The target is the C-terminal domain of a bacterial protein of the DnaA type, named for the initiator of chromosome replication. Its site is mostly helical, with greasy side chains lying among arginines and a histidine. The binder is a nanobody, numbered sequentially along its chain rather than by an antibody scheme. Every structure and binding effect here is a model's prediction, not an experimental finding.

The target's sequence: MPDIFHAVDSVFGNDPTLARVLKIYLCRQHTVEKLKVIGTNFGISASAVSHACKRVTDRIRINSKLRKKIEKINKKLNRSRSKT

The starting nanobody: QVQLVESGGGSAQPGGSLRLSCAVSGSTSSIDAVGWFRQAPGKQRELVARIYSLGGETNYADSVKGRFTISRDNGWNTVYLQSNSLKPEDSAVYYCNVDLFYLETGPGGDYWGQGTQVTVSS

Co-folded model of the target and the binder:
């Protein structure tokens, strides 16, 4: 998770609200952690993690600038994680 | 929980301006969108303007494009509707609406203010 948080902050660090919800989303996308474990890192329930991820997915579908930034982060994380 | 308090309504002459404010308190770290809606007597409530936290996208009703501007402070503690070039047709009760990604314990939801009256004289 620390590499995910760093990557999000490098792109979205000047918007704490946006950065927080994107960290939740990307932890779900890039780790095998259960929703409850992800939620513990943010002080929220597993249900809250699930609903946050659903809404972020919906927003990515309609916002091309957001989608491009997420793709940049995904490329960084895929390179880093694929070495293992 | 989120609480919303609208202010800045009142009377204006045609061509005048009003700045509406929505004070947002509570769980502002999970805001998905804030919108302004309006309802005139005998009409359905309609979207006026909306701003999203993800990506900063804004949407406006066609009837207000170029005249109204939605904005917010950095902390999402206040959301504004700058309403310029007002027309009698803009007379309505204006409602602030906040939509959340999540609450600490579960799914988010939407929250509504009490409304503020805007009256543009004919």
């Amino acid at each position: 998770m620390p590499d995910i948080f760093h990557a999000v902050d490098s792109v979205f660090g000047n918007d704490p609200t946006l950065a927080r919800v994107l960290k939740i989303y990307l932890c779900r996308q890039h780790t095998v952690e259960k929703l409850k474990v992800i939620g513990t890192n943010f002080g929220i329930s597993a249900s809250a993690v699930s609903h946050a991820c659903k809404r972020v997915t919906d927003r990515i579908r309609i916002n091309s600038k957001l989608r491009k930034k997420i793709e940049k982060i995904n490329k960084k994380l895929n390179r880093s994680r694929s070495k293992t | 929980q989120v609480q919303l308090v609208e202010s800045g309504g009142g009377s204006a002459q045609p061509g005048g301006s009003l700045r509406l404010s929505c004070a947002v308190s509570g769980s502002t770290s999970s805001i998905d969108a804030v919108g302004w809606f309006r309802q005139a007597p005998g009409k359905q409530r309609e979207l006026v303007a909306r701003i999203y936290s993800l990506g900063g996208e804004t949407n406006y009703a066609d009837s207000v494009k170029g005249r109204f501007t939605i904005s917010r402070d950095n902390g999402w503690n206040t959301v504004y509707l700058q309403s310029n070039s007002l027309k009698p047709e803009d007379s309505a009760v204006y409602y602030c609406n906040v939509d959340l990604f999540y609450l600490e314990t579960g799914p988010g939801g939407d929250y509504w203010g009490q409304g503020t009256q805007v009256t543009v004289s004919s």

At the outset, the binder's D32 in CDR1 pairs with the target's R55 and R59. In CDR2, Y52 lies against R59, and L54 nestles among L18, L22, V56, R59 and L66. CDR3 runs from D99, paired with R55, through F101 and Y102 to P107, which rests on the target's H51. Every swap we discuss is in the binder.

We begin with S53D and F101V, and the sequence containing them is predicted to bind more loosely than the start. In CDR2, S53 only grazes the target's D15 and L18, while in CDR3, F101 covers V21, R55 and V56. The variant has no reliable pose. Valine may be too short for that patch, or aspartate may be repelled by D15; we cannot separate the two.

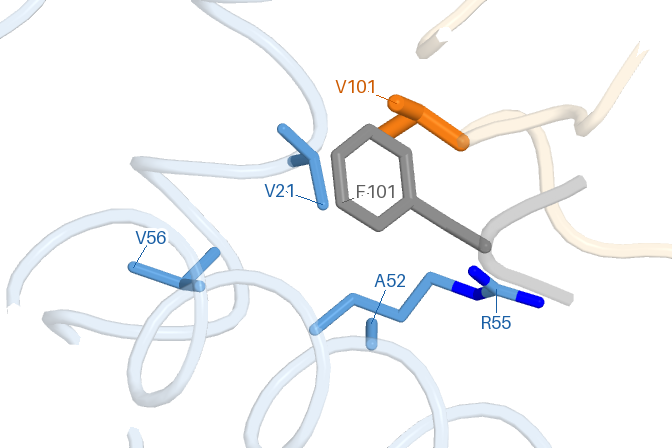
F101V beside the target's V21, A52, R55 and V56, with the old side chain gray, the new one orange and target residues blue, as in all the close-ups. In every panel, a dashed line is a polar contact in that particular model; some don't hold up in repeat predictions, and the text doesn't count them.

The complex with the L54I and G55P variant is modelled as less tight than the starting one. L54 fills the largely greasy patch around the target's L18 and L22, and G55 skims L18 and N63. With both replaced, no convincing placement emerges. Isoleucine branches close to the backbone and proline restricts it, so either could distort this turn of CDR2.

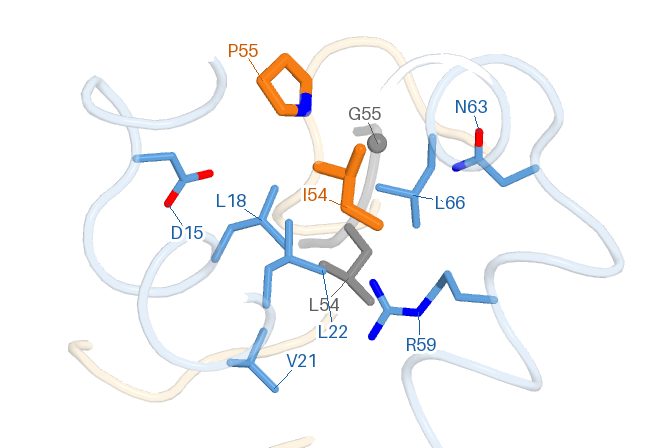
L54I and G55P with the target's L18, L22, R59, N63 and L66.

It seems that Y102M and T105I, placed in the starting design, are unfavorable to predicted binding. In CDR3, Y102 hydrogen-bonds to the target's R20 and lies against I24, I44, A48 and A52, while T105 has a backbone hydrogen bond with S45. The new pose is uncertain. Methionine offers neither ring nor hydroxyl, a plausible cost, though the isoleucine may contribute too.

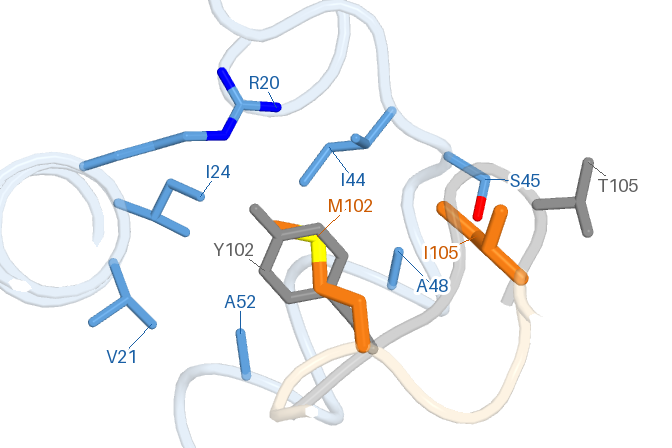
Y102M and T105I with the target's R20, I24, I44, S45, A48 and A52.

The sequence containing S29G and L103S is predicted to bind more tightly. In CDR1, position 29 gives up a faint touch on the target's T17, and in CDR3, position 103 brushes A48 as before. The gains come elsewhere: the binder's Y52 reaches I62, and G55 makes a backbone hydrogen bond to N63. Perhaps smaller side chains at the rim let the loops settle. We carry both swaps forward as the best design so far.

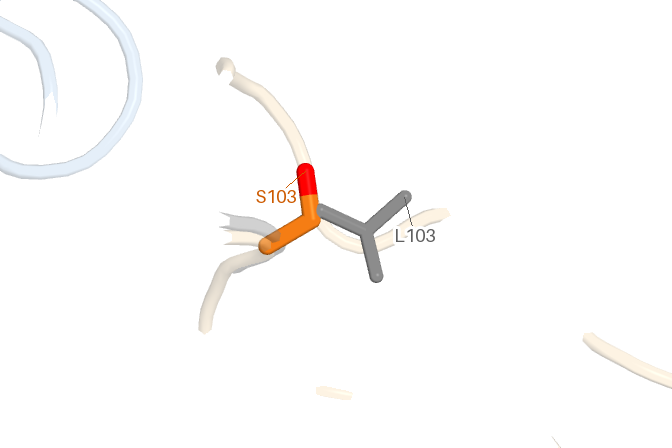
L103S, with no target residue near enough to be drawn.

The complex with the L100D variant is computed to be far less tight than with the best design so far. L100, in CDR3, has a backbone hydrogen bond with the target's R55, and with aspartate there is no dependable pose. A backbone bond does not require leucine, so it explains little. The greasy side chain may instead support the loop's shape.

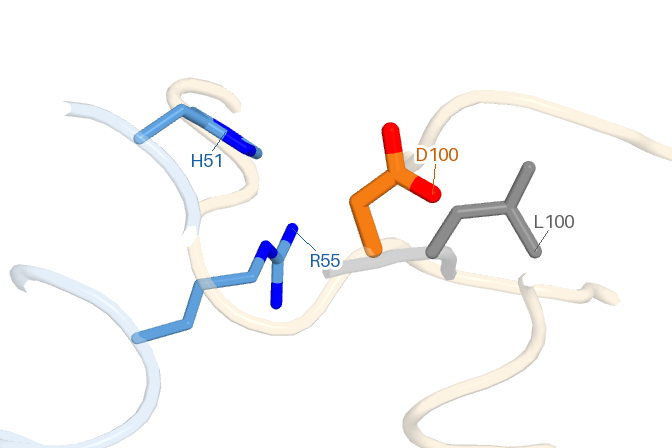
L100D, laid onto the earlier design's pose, with the target's H51 and R55.

It seems that L54F and Y102F together are unfavorable to predicted binding. F54 keeps most of the leucine's partners but loses the target's V56. F102 occupies the tyrosine's place but, lacking a hydroxyl, only leans on R20 without a hydrogen bond. The recent gains at I62 and N63 vanish as well. Either swap could be responsible.

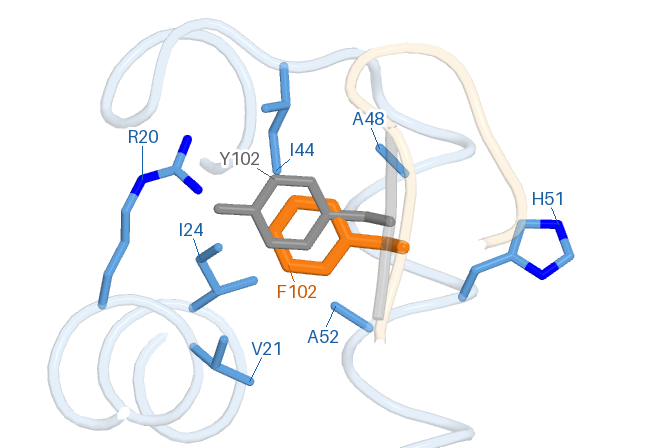
Y102F with the target's R20, I24, I44, A48 and A52.

The sequence containing G55D is predicted to bind more loosely. Glycine's backbone bond to the target's N63 gives way to an aspartate that forms a salt bridge with R59 and both touches and hydrogen-bonds to N63. Meanwhile, the binder's Y52 loses I62. The new contacts look attractive, yet they do not pay. This turn may need glycine's backbone freedom, which would also fit the proline variant.

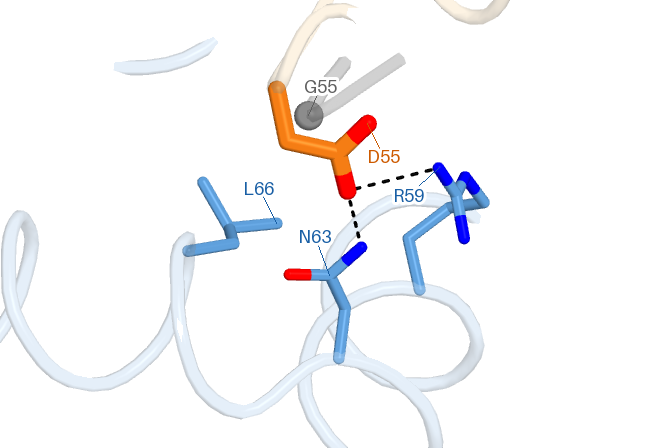
G55D with the target's R59, N63 and L66.

The complex with the Y52K and L100Q variant is modelled as much less tight than with the best design so far. Y52's ring lies against the target's R59 and I62, and L100 has its backbone bond to R55; the variant cannot be placed with confidence. Lysine would bring positive charge up to an arginine, and position 100 again turns polar. Both are reasonable suspects.

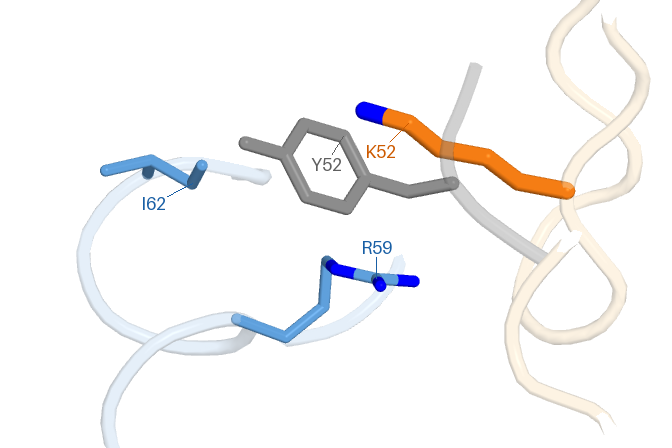
Y52K with the target's R59 and I62.

It seems that D32N, placed in the best design so far, is favorable to predicted binding. The aspartate's salt bridges to the target's R55 and R59 go, and asparagine simply rests against R55. The binder's E57, in CDR2, now pairs with R59, and P107 reaches S47, although Y52 loses I62, Y102 loses A52 and L100 loses its backbone bond. One reading is that a neutral residue here frees R59 for a better-placed partner. We keep this swap.

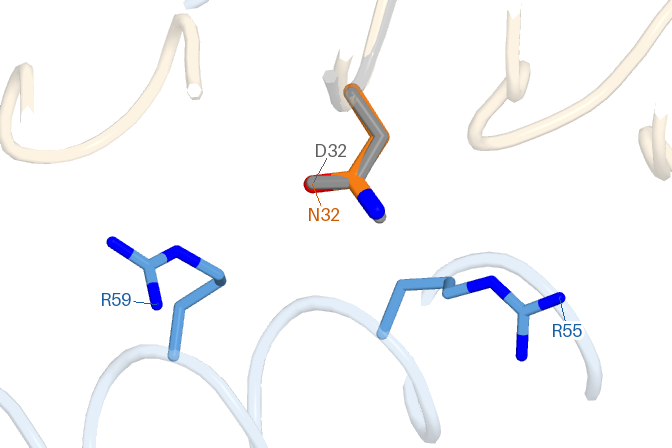
D32N with the target's R55 and R59.

The sequence containing Y102T is predicted to bind more loosely. Tyrosine bonds to the target's R20 and lies against I24, I44 and A48, whereas threonine makes only glancing contacts. The binder's L100 and T105 gain backbone bonds and P107 reaches A48, but N32 loses R55 and F101 loses a backbone bond with A52. A hydroxyl alone is apparently not enough; it probably needs the ring's reach and surface.

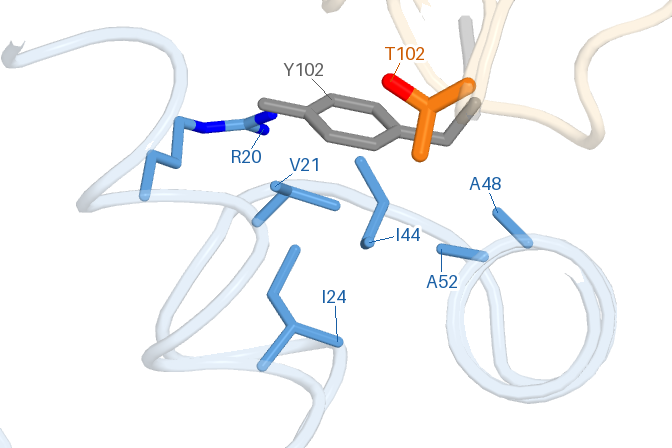
Y102T with the target's R20, I24, I44, A48 and A52.

The complex with the L54I and E104D variant is computed to be less tight than with the best design so far. Isoleucine retains the target's L18 and a backbone bond to R59, but loses the leucine's snug fit against L22, V56, R59 and L66. In CDR3, position 104 merely loses a faint touch on G43. The binder's E57 gains a hydrogen bond to N63, and P107 leaves H51. The poorer fit at 54 is the likelier cause, though it is not isolated.

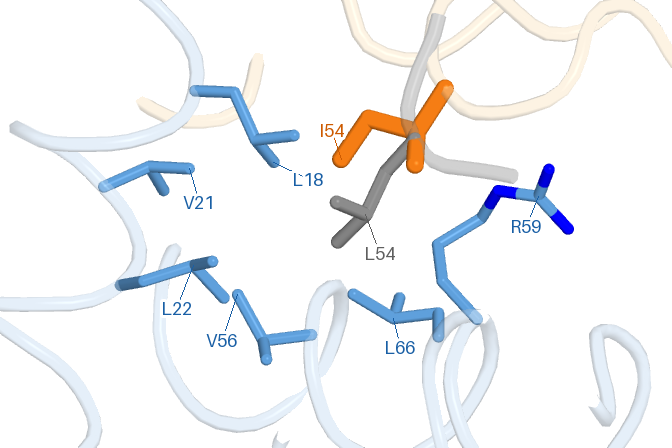
L54I with the target's L18, L22, V56, R59 and L66.

It seems that F101L and G106V together are highly unfavorable to predicted binding. F101 covers the target's V21, A52, R55 and V56, with backbone hydrogen bonds to H51 and A52, while G106 just skirts S45 and A48. No trustworthy pose remains. Leucine may underfill the ring's space, and valine may crowd or stiffen CDR3.

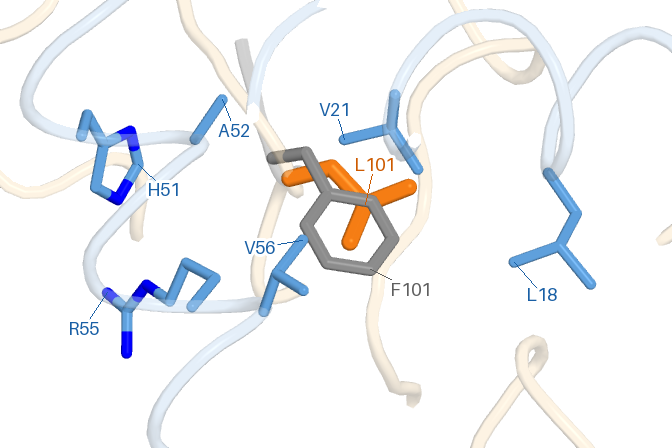
F101L with the target's V21, H51, A52, R55 and V56.

The sequence containing S53K and E104I is predicted to bind more loosely. Where serine grazes the target's L18, lysine forms a salt bridge with D15 and a hydrogen bond to T17. Position 104 trades a faint touch on G43 for one on I44. These contacts do not explain the decline, though removing an acid and adding a base may suit an arginine-rich site poorly.

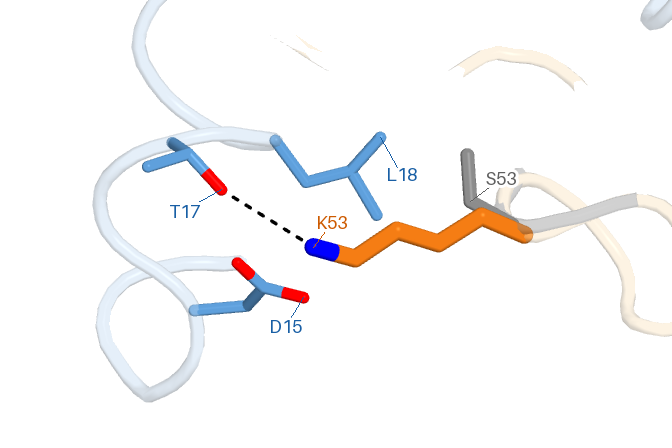
S53K with the target's D15, T17 and L18.

The complex with the L54F and T58I variant is modelled as less tight than with the best design so far. Phenylalanine keeps the target's L18 and L66 and the backbone bond to R59, but shifts from L22 and V56 toward F12, N63 and K65. Position 58, in CDR2, makes no lasting contact either way. The binder's Y102 regains A52, while N32 loses R55 and P107 loses S47. The ring may be too bulky for the leucine's seat.

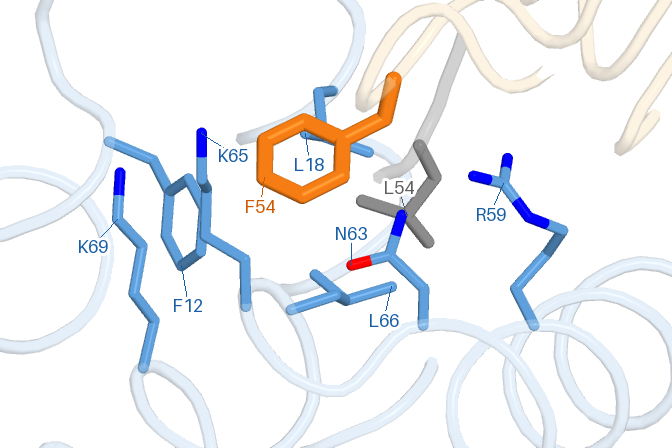
L54F with the target's F12, L18, R59, N63, K65 and L66.

It seems that Y52F and G108Q, placed in the best design so far, are favorable to predicted binding. F52 lies against the target's R59 just as tyrosine does, so the hydroxyl looks dispensable. In CDR3, where glycine hardly reaches H51, glutamine settles against both A48 and H51, and P107 withdraws from S47 and H51. The binder's E104 now forms a salt bridge with R20, E57 hydrogen-bonds to N63, and Y102 regains A52. We cannot divide the credit, and both swaps go forward.

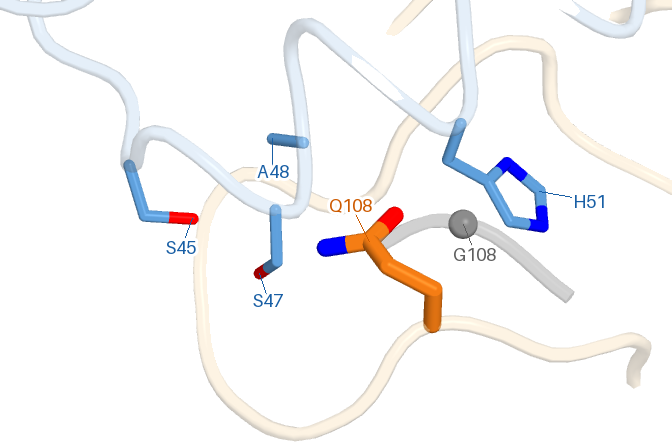
G108Q with the target's S45, S47, A48 and H51.

The sequence containing F52W and F101L is predicted to bind far more loosely. Tryptophan still lies against the target's R59, but the binder's E57 loses its bond to N63. L101 keeps V21, R55 and the backbone bond with A52, yet loses side-chain contact with A52 and V56 and the bond to H51. E104 picks up I44. This again suggests that 101 needs its ring, although tryptophan's bulk could share the blame.

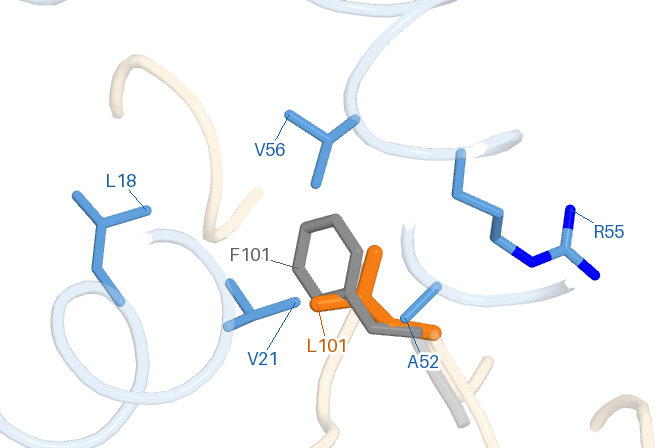
F101L with the target's L18, V21, A52, R55 and V56.

The complex with the E104L variant is computed to be far less tight than with the best design so far. Glutamate pairs with the target's R20, which leucine cannot do, and the variant finds no reliable pose. The lost salt bridge is probably only part of the story, since earlier designs hold a pose without it, even with isoleucine here.

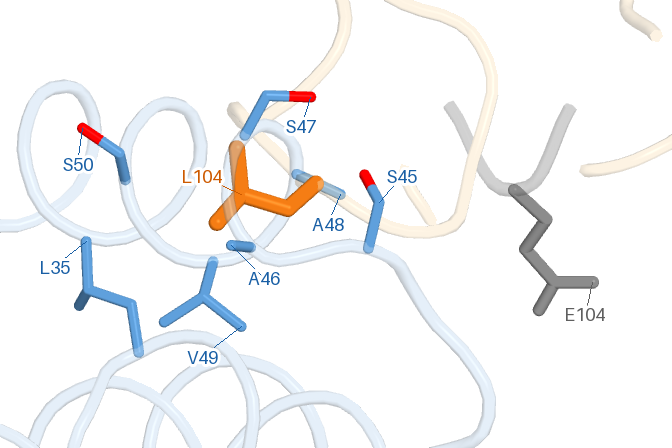
E104L, laid onto the earlier design's pose, with the target's L35 and S45 through S50.

The overall best design therefore carries S29G, D32N, Y52F, L103S and G108Q. It is predicted to bind far better than the start, with moderate confidence in the modelled interface.

Its sequence: QVQLVESGGGSAQPGGSLRLSCAVSGSTGSINAVGWFRQAPGKQRELVARIFSLGGETNYADSVKGRFTISRDNGWNTVYLQSNSLKPEDSAVYYCNVDLFYSETGPQGDYWGQGTQVTVSS

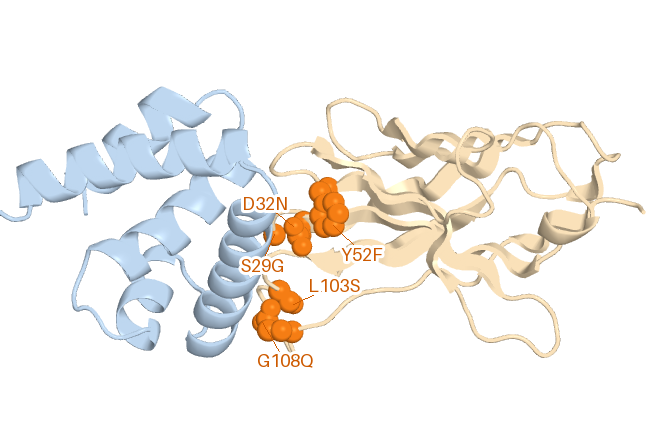
The whole final complex, with the target pale blue, the binder pale orange and the side chains that differ from the start as orange spheres.

So what does this target want? The predictions favor a binder with leucine at 54 against the target's L18, L22 and L66, phenylalanine at 101 over V21, A52, R55 and V56, and tyrosine at 102, its ring by I24 and I44 and its hydroxyl available to R20. The evidence at 54 and 101 comes only from paired swaps.

Around that core, they favor well-placed acids: the binder's E57, D99 and E104 meet the target's R59, R55 and R20, respectively. Position 32 does better with neutral asparagine. The best design also has phenylalanine at 52 against R59, glutamine at 108 against A48 and H51, and small residues at 29 and 103.

The predictions argue against reshaping the core side chains, putting a polar residue at 100, or replacing G55 or E104. They also warn against adding charges just to make salt bridges, since the fit of the whole loop seems to matter more than any one new pairing.